Student: The target is a DUF1828 domain-containing protein from unclassified Spirulinaceae: MKRAELEALGRSLRRINPSLLRKPADVSTRIWYQGGEPYFDVFVDLKAGEIDWFQVTLRGRFLCWRRDGTGWQTGTTNELQTEVQVLYPASKTVTLDDTLDGQFVHCVQSLLATRADDPLLGRLAAFCTQAYLQVS

The starting minibinder is: GYSEEEIEKVIDKLEEAIDKVEEEGEDYPVAGGDDIELYVIKQEDGIYVVRMFLDDKYAKSGLLILNFKEVRASSAEEAKEKAREMVKKYLN

In silico complex, binder last:
């Protein structure tokens, strides 16, 4: 992905009012950034000021990290496809990559790094270097 | 599932929220029931986004992907039409 595209994606991220979000009871803060493209989102859960979970979705791909021992995951969602859906999430599919997708990790790190003006997005960019360094 | 009456109440609230977003330019949450949550967002390019978050069973399974559907529209009128279709399709 070219630098100009990464910068455009990063500029499109807008923080949604945190008071609007439903969150797990044990999470102190859930933060949502909505991007300018369909289904481009960043979600972050903080617990006692520490990142407990975050997820980036972009163009049917996702990157997530969880503090519960799961660690880093990448994969594919079907959220850009039209479906006949029942109310419950059983109709949404997530396919995990067998190995971490280093190209997507780098893409996410780079786009978040364009937003170092936002302390949390800059922090997430730095955090992503752990996953990036794990890919050969 | 949701009854026809419950679905129409959600749609009425969504249409009211779309009007408020058009008038005020602020994001507006809409309660959709015990297991869904809806938002109307107007993006900087003037695009309306109506997003419906569904019950997030993936959070309980350790794979935390927020389950949602959305529609995008370039006018409040189009947003209302698409939102009605989405709600009827997914809450049925």
């Amino acid at each position: 992905m070219k630098r100009a595209e990464l910068e455009a994606l990063g500029r499109s991220l807008r923080r949604i009012n945190p008071s609007l979000l439903r969150k797990p009871a044990d999470v102190s803060t859930r933060i949502w950034y909505q991007g300018g493209e369909p289904y481009f989102d960043v979600f972050v859960d903080l617990k006692a000021g520490e990142i407990d979970w975050f997820q980036v979705t972009l163009r049917g791909r996702f990157l997530c990290w969880r503090r519960d021992g799961t660690g880093w995951q990448t994969g594919t969602t079907n959220e850009l496809q039209t479906e006949v859906q029942v109310l419950y999430p059983a109709s949404k599919t997530v396919t995990l990559d067998d190995t971490l997708d280093g190209q997507f990790v780098h893409c996410v790190q780079s786009l978040l790094a364009t937003r170092a003006d936002d302390p949390l997005l800059g922090r997430l960019a730095a955090f992503c270097t752990q996953a990036y360094l794990q890919v050969s | 599932g949701y009854s026809e009456e419950e679905i129409e109440k959600v749609i009425d609230k969504l249409e009211e929220a779309i009007d408020k977003v058009e008038e005020e330019g602020e994001d507006y949450p809409v309660a959709g029931g015990d297991d869904i949550e809806l938002y109307v967002i107007k993006q900087e390019d003037g695009i309306y986004v109506v997003r419906m978050f569904l019950d997030d069973k993936y959070a309980k399974s350790g794979l935390l992907i927020l389950n949602f559907k959305e529609v995008r529209a370039s006018s409040a009128e189009e947003a209302k039409e698409k939102a009605r279709e989405m709600v009827k399709k997914y809450l049925n």

Tutor: All the structures and binding outcomes here come from calculation, and none from measurement.

Student: The first step makes K42L and Q43R in the binder. What happens?

Tutor: Computed binding goes up. Binder position 42, on the second strand, only grazes target R14 with either residue. Its neighbor Q43 hydrogen-bonds to target Q34 and the G35 backbone; the longer arginine keeps those bonds and adds the backbones of S12 and Q34. That suggests arginine drives the gain, though the pair doesn't isolate it. Both enter the template, the best design so far.

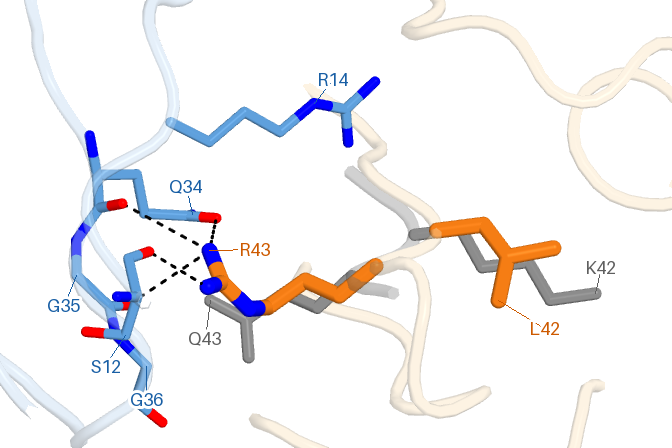
K42L and Q43R near target S12, R14, Q34 and G35, with old side chains gray, new ones orange and target residues blue. Here and below, any dashes link polar atoms that lie close in one sampled model; some don't hold up in repeat predictions, and the text doesn't count them.

Student: What about R72W, on the binder's fourth strand?

Tutor: It is predicted to be neutral, so R72 stays. Arginine hydrogen-bonds to the backbone of target G35, G36 and E37 and rests against P38. Tryptophan loses the bonds but lies along G36, E37 and P38, which may compensate.

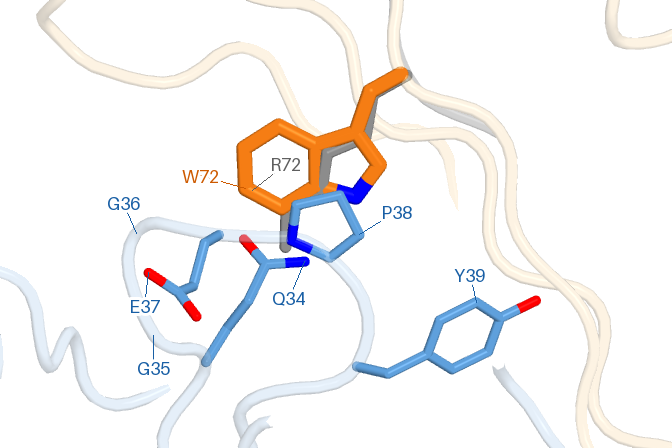
R72W beside the target loop from G35 to P38.

Student: And L42R in the template?

Tutor: Computed binding hardly moves, and L42 remains. A glancing contact with target R14 becomes a hydrogen bond through the binder's backbone, which needs no particular side chain.

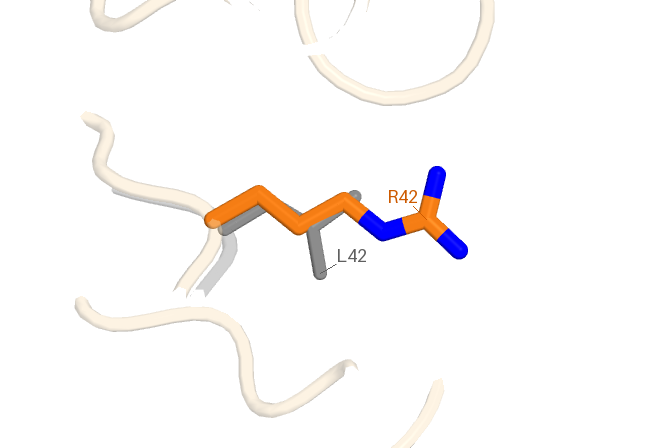
L42R, with no target residue close enough to draw.

Student: How does R43P fare?

Tutor: It is predicted to bind far worse. The bonds to target S12, Q34 and G35 vanish, proline merely brushes R14, and the binder shifts on the target. Proline has no hydrogen-bond donor and suits strands poorly, so both effects may contribute.

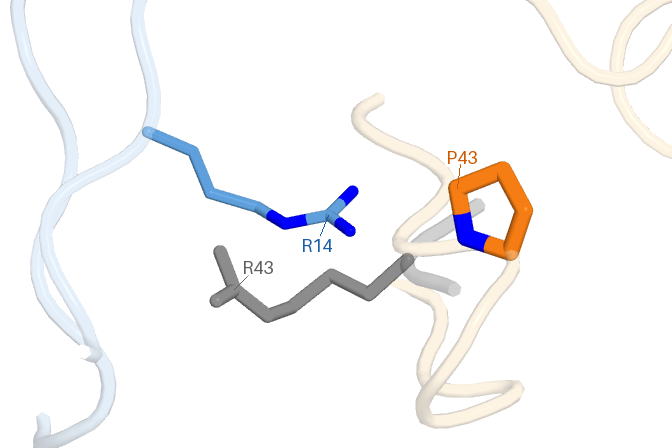
R43P near target R14, with the old binder overlaid on the new pose.

Student: What does I41Y do on that same strand?

Tutor: The calculation strongly disfavors it. Binder I41 packs against target W32, whereas the tyrosine variant has no reliable predicted placement. The larger ring may not fit, but there are no trustworthy new contacts to confirm that.

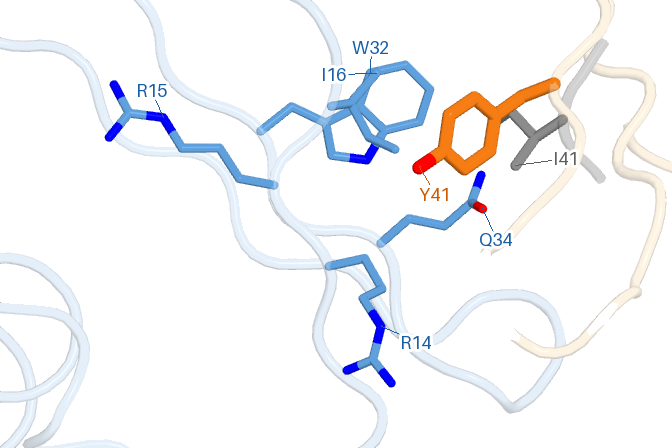
I41Y near target I16, W32 and Q34.

Student: R43K keeps the positive charge. How does it compare?

Tutor: It is predicted to be deleterious. Lysine only skims target G36, the bonds to S12, Q34 and G35 go, and the binder moves. Charge alone seems insufficient: arginine's broad guanidinium group can bridge backbone oxygens in a way lysine's compact tip may not.

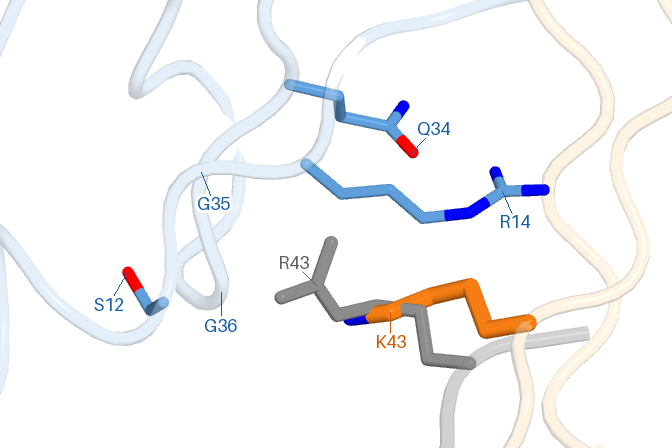
R43K near target S12, Q34, G35 and G36.

Student: What about F68S, on the binder's fourth strand?

Tutor: It is predicted to be beneficial and joins the template. Phenylalanine packs against target Y39 and F43, while serine scarcely reaches Y39. Binder E70 gains contact with target P38, but backbone bonds to target L21 and R22 are lost. Removing bulk might let the strand settle, though the contacts don't clearly explain the gain.

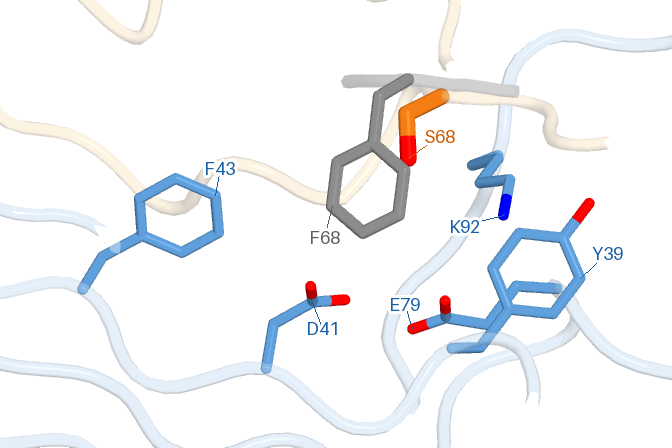
F68S near target Y39, D41 and F43.

Student: And R43I together with A59Y?

Tutor: Computed binding goes down sharply. Isoleucine leans on target R14 but cannot replace arginine's bonds to S12, Q34 and G35. In a binder loop, A59 grazes target R30, and tyrosine finds no lasting contact. New contacts with target E79 and F62 don't rescue the pair. Losing R43 is a likely cause, given the earlier steps, but A59Y may contribute.

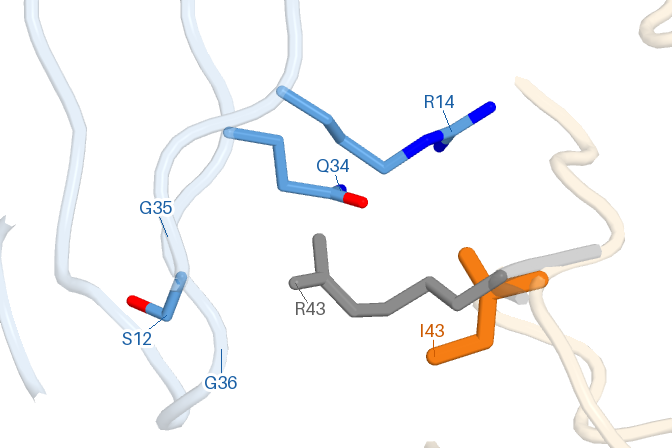
R43I, made alongside A59Y, near target S12, R14, Q34 and G35.

Student: How about F53L with D56K?

Tutor: The pair is predicted to bind much worse. F53, on the binder's third strand, packs against target W32 and F43, and the smaller leucine holds neither. Binder loop position 56 makes no consistent contact before or after. I suspect the lost aromatic packing, although the charge reversal isn't tested separately.

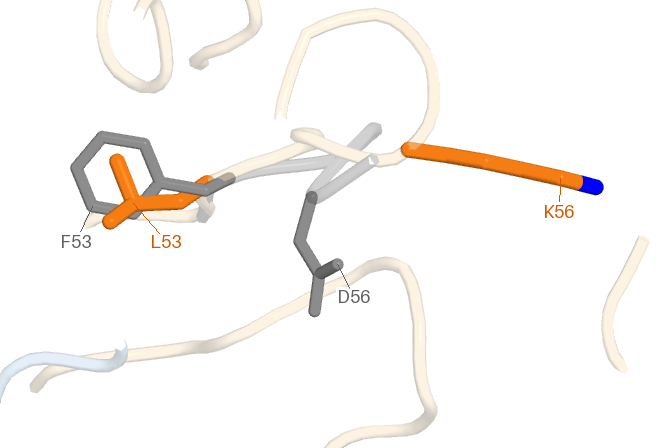
F53L and D56K, with the old binder overlaid on the new pose and no target residue close enough to draw.

Student: Back at binder position 68, what does S68D do?

Tutor: The calculation shows no real preference, so serine stays. In place of serine's faint contact with target Y39, aspartate forms a salt bridge with K92 but also sits near the acidic D41 and E79. Attraction and repulsion plausibly cancel.

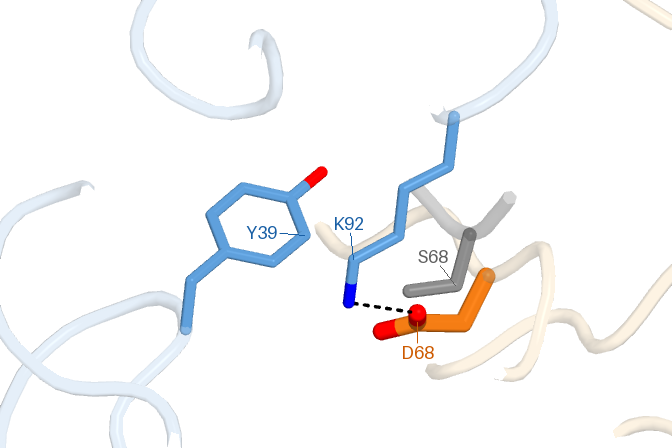
S68D near target Y39 and K92.

Student: And L63V, in a binder loop?

Tutor: It is predicted to be neutral, and the template keeps leucine. L63 lightly touches target W53 and R66; valine adds equally light contacts with Q55 and V94. Neither packs firmly, which probably explains the indifference.

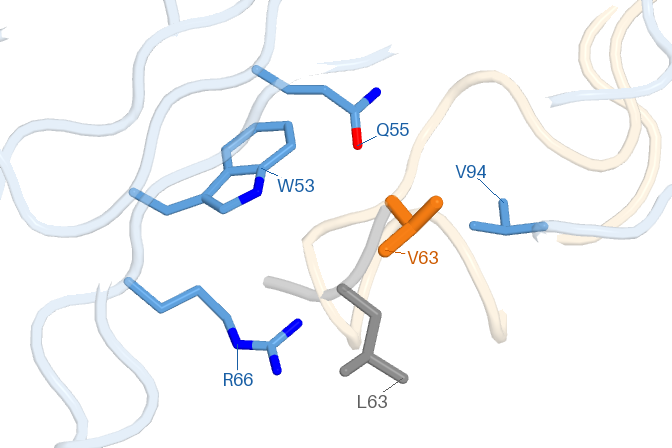
L63V near target W53, Q55, R66 and V94.

Student: What happens with R72A?

Tutor: It is predicted to be severely deleterious. Alanine loses arginine's hold on the target's G35 to P38 loop, and binder R43 also loses its bonds to target S12 and Q34, despite new contacts elsewhere. Since tryptophan is tolerated, position 72 seems to need a side chain large enough to engage that loop, perhaps steadying R43 too.

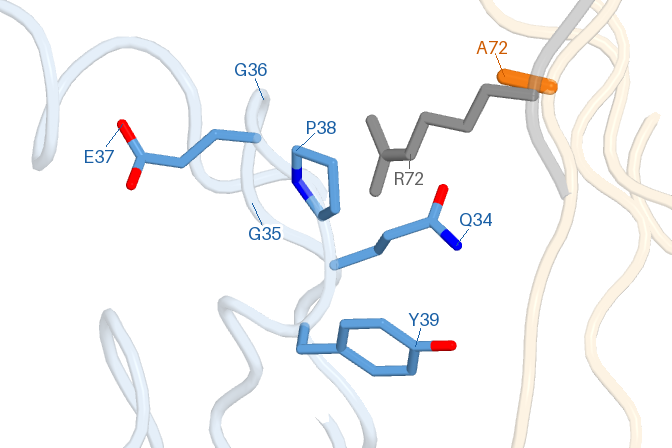
R72A beside target G35, G36, E37 and P38.

Student: What about Y90L, in the binder's second helix?

Tutor: Computed binding stays about level, so Y90 remains. Tyrosine grazes target T82, while leucine packs against target L87. Binder D34 gains a backbone bond to target R22, and binder E70 loses its packing on P38, apparently an even trade.

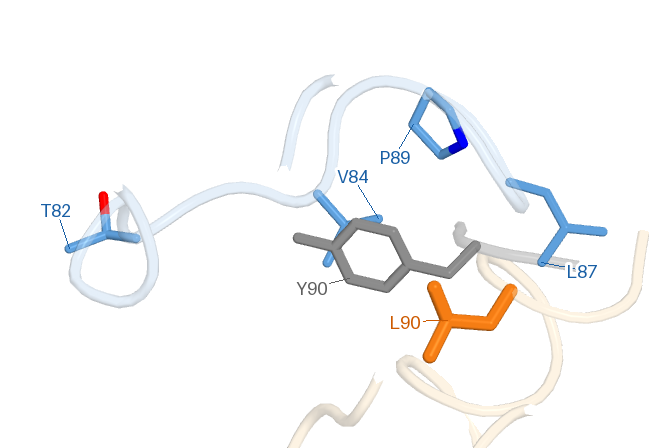
Y90L near target T82 and L87.

Student: How do L66F and R72V fare together?

Tutor: They are heavily disfavored by the calculation. In a binder loop, L66 rests on target T77, and phenylalanine extends that to Q55, T57, F62 and V94. But valine at 72 loses the target's G35 to P38 loop, the binder shifts, and its R43 again loses bonds. The resemblance to R72A points toward the short valine, leaving L66F's own effect unknown.

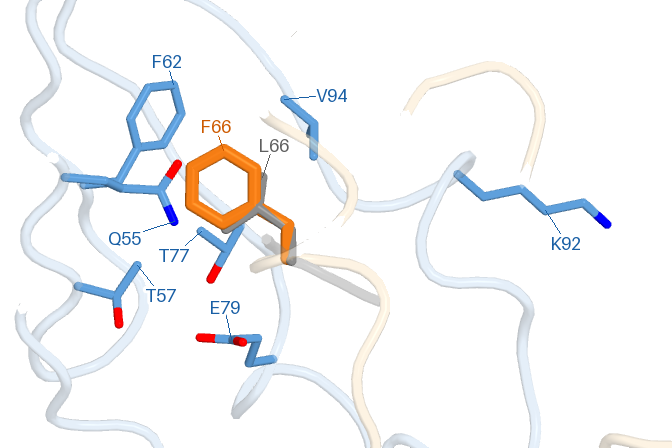
L66F, made alongside R72V, near target Q55, T57, F62, T77 and V94.

Student: And P29S, on the binder's first strand?

Tutor: It is predicted to bind better and enters the template. Proline packs against target L20, which serine only brushes, while binder Y58 gains a backbone bond to target R30. Serine restores a backbone NH and may relax the strand, but the local contacts don't account for the improvement.

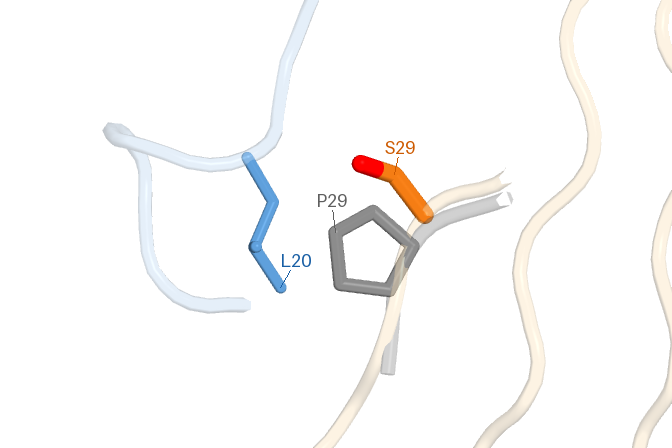
P29S beside target L20.

Student: What does E70Y do on the binder's fourth strand?

Tutor: Computed binding goes down, so E70 stays. Both residues pack against target P38 and Y39 and make a backbone bond to Y39. The losses lie elsewhere: binder I41, Y58 and L64 lose contacts with target Q34, R30 and Q55, respectively. The bulky ring may nudge the interface without adding anything locally.

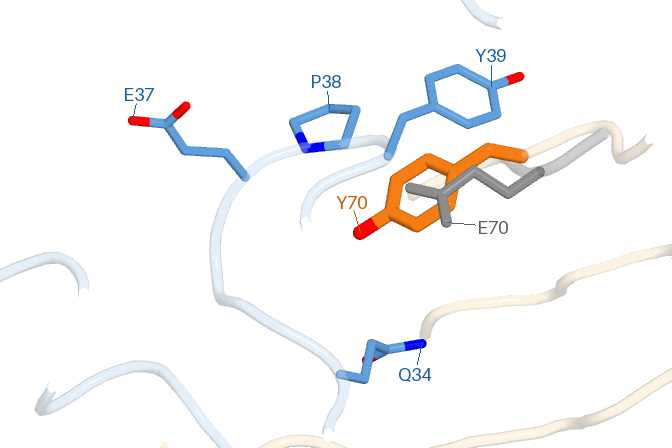
E70Y near target P38 and Y39.

Student: Which design comes out best overall?

Tutor: The template carrying P29S, K42L, Q43R and F68S, which has a confidently modelled interface and is predicted to bind far better than the start: GYSEEEIEKVIDKLEEAIDKVEEEGEDYSVAGGDDIELYVILREDGIYVVRMFLDDKYAKSGLLILNSKEVRASSAEEAKEKAREMVKKYLN

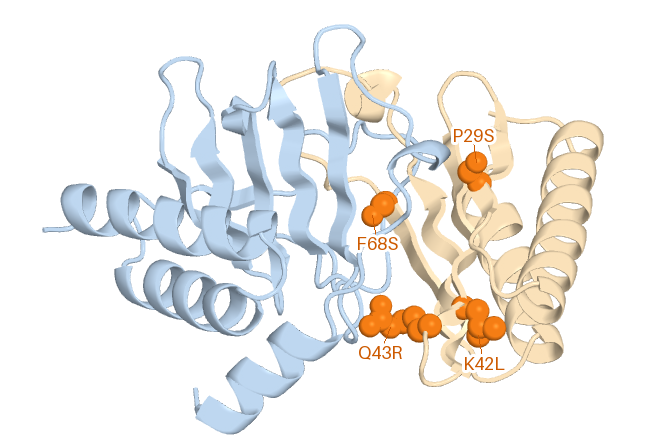
The final complex, with the target pale blue, the binder pale orange and side chains that differ from the start as orange spheres.

Student: So what does this target want from a binder?

Tutor: The predictions favor engaging the target's loop from G35 to P38 and the nearby Q34. Binder position 43 does best with arginine, bonding to S12, Q34 and G35. Position 72 needs reach, from arginine's hydrogen bonds or tryptophan's packing.

They also favor covering target W32 with binder I41 and an aromatic F53, which meets target F43 too, although the evidence for F53 comes from a paired substitution. Binder Y39, L64, I65 and L66 supply further packing, and binder D27, E37 and R51 form salt bridges with target R14, R22 and D41, but the steps don't test these individually.

Serine is favored over proline at binder position 29 and phenylalanine at 68, while 42, 63 and 90 tolerate the alternatives tried. The predictions argue against tyrosine at 41 or 70, lysine or proline at 43, and short side chains at 72.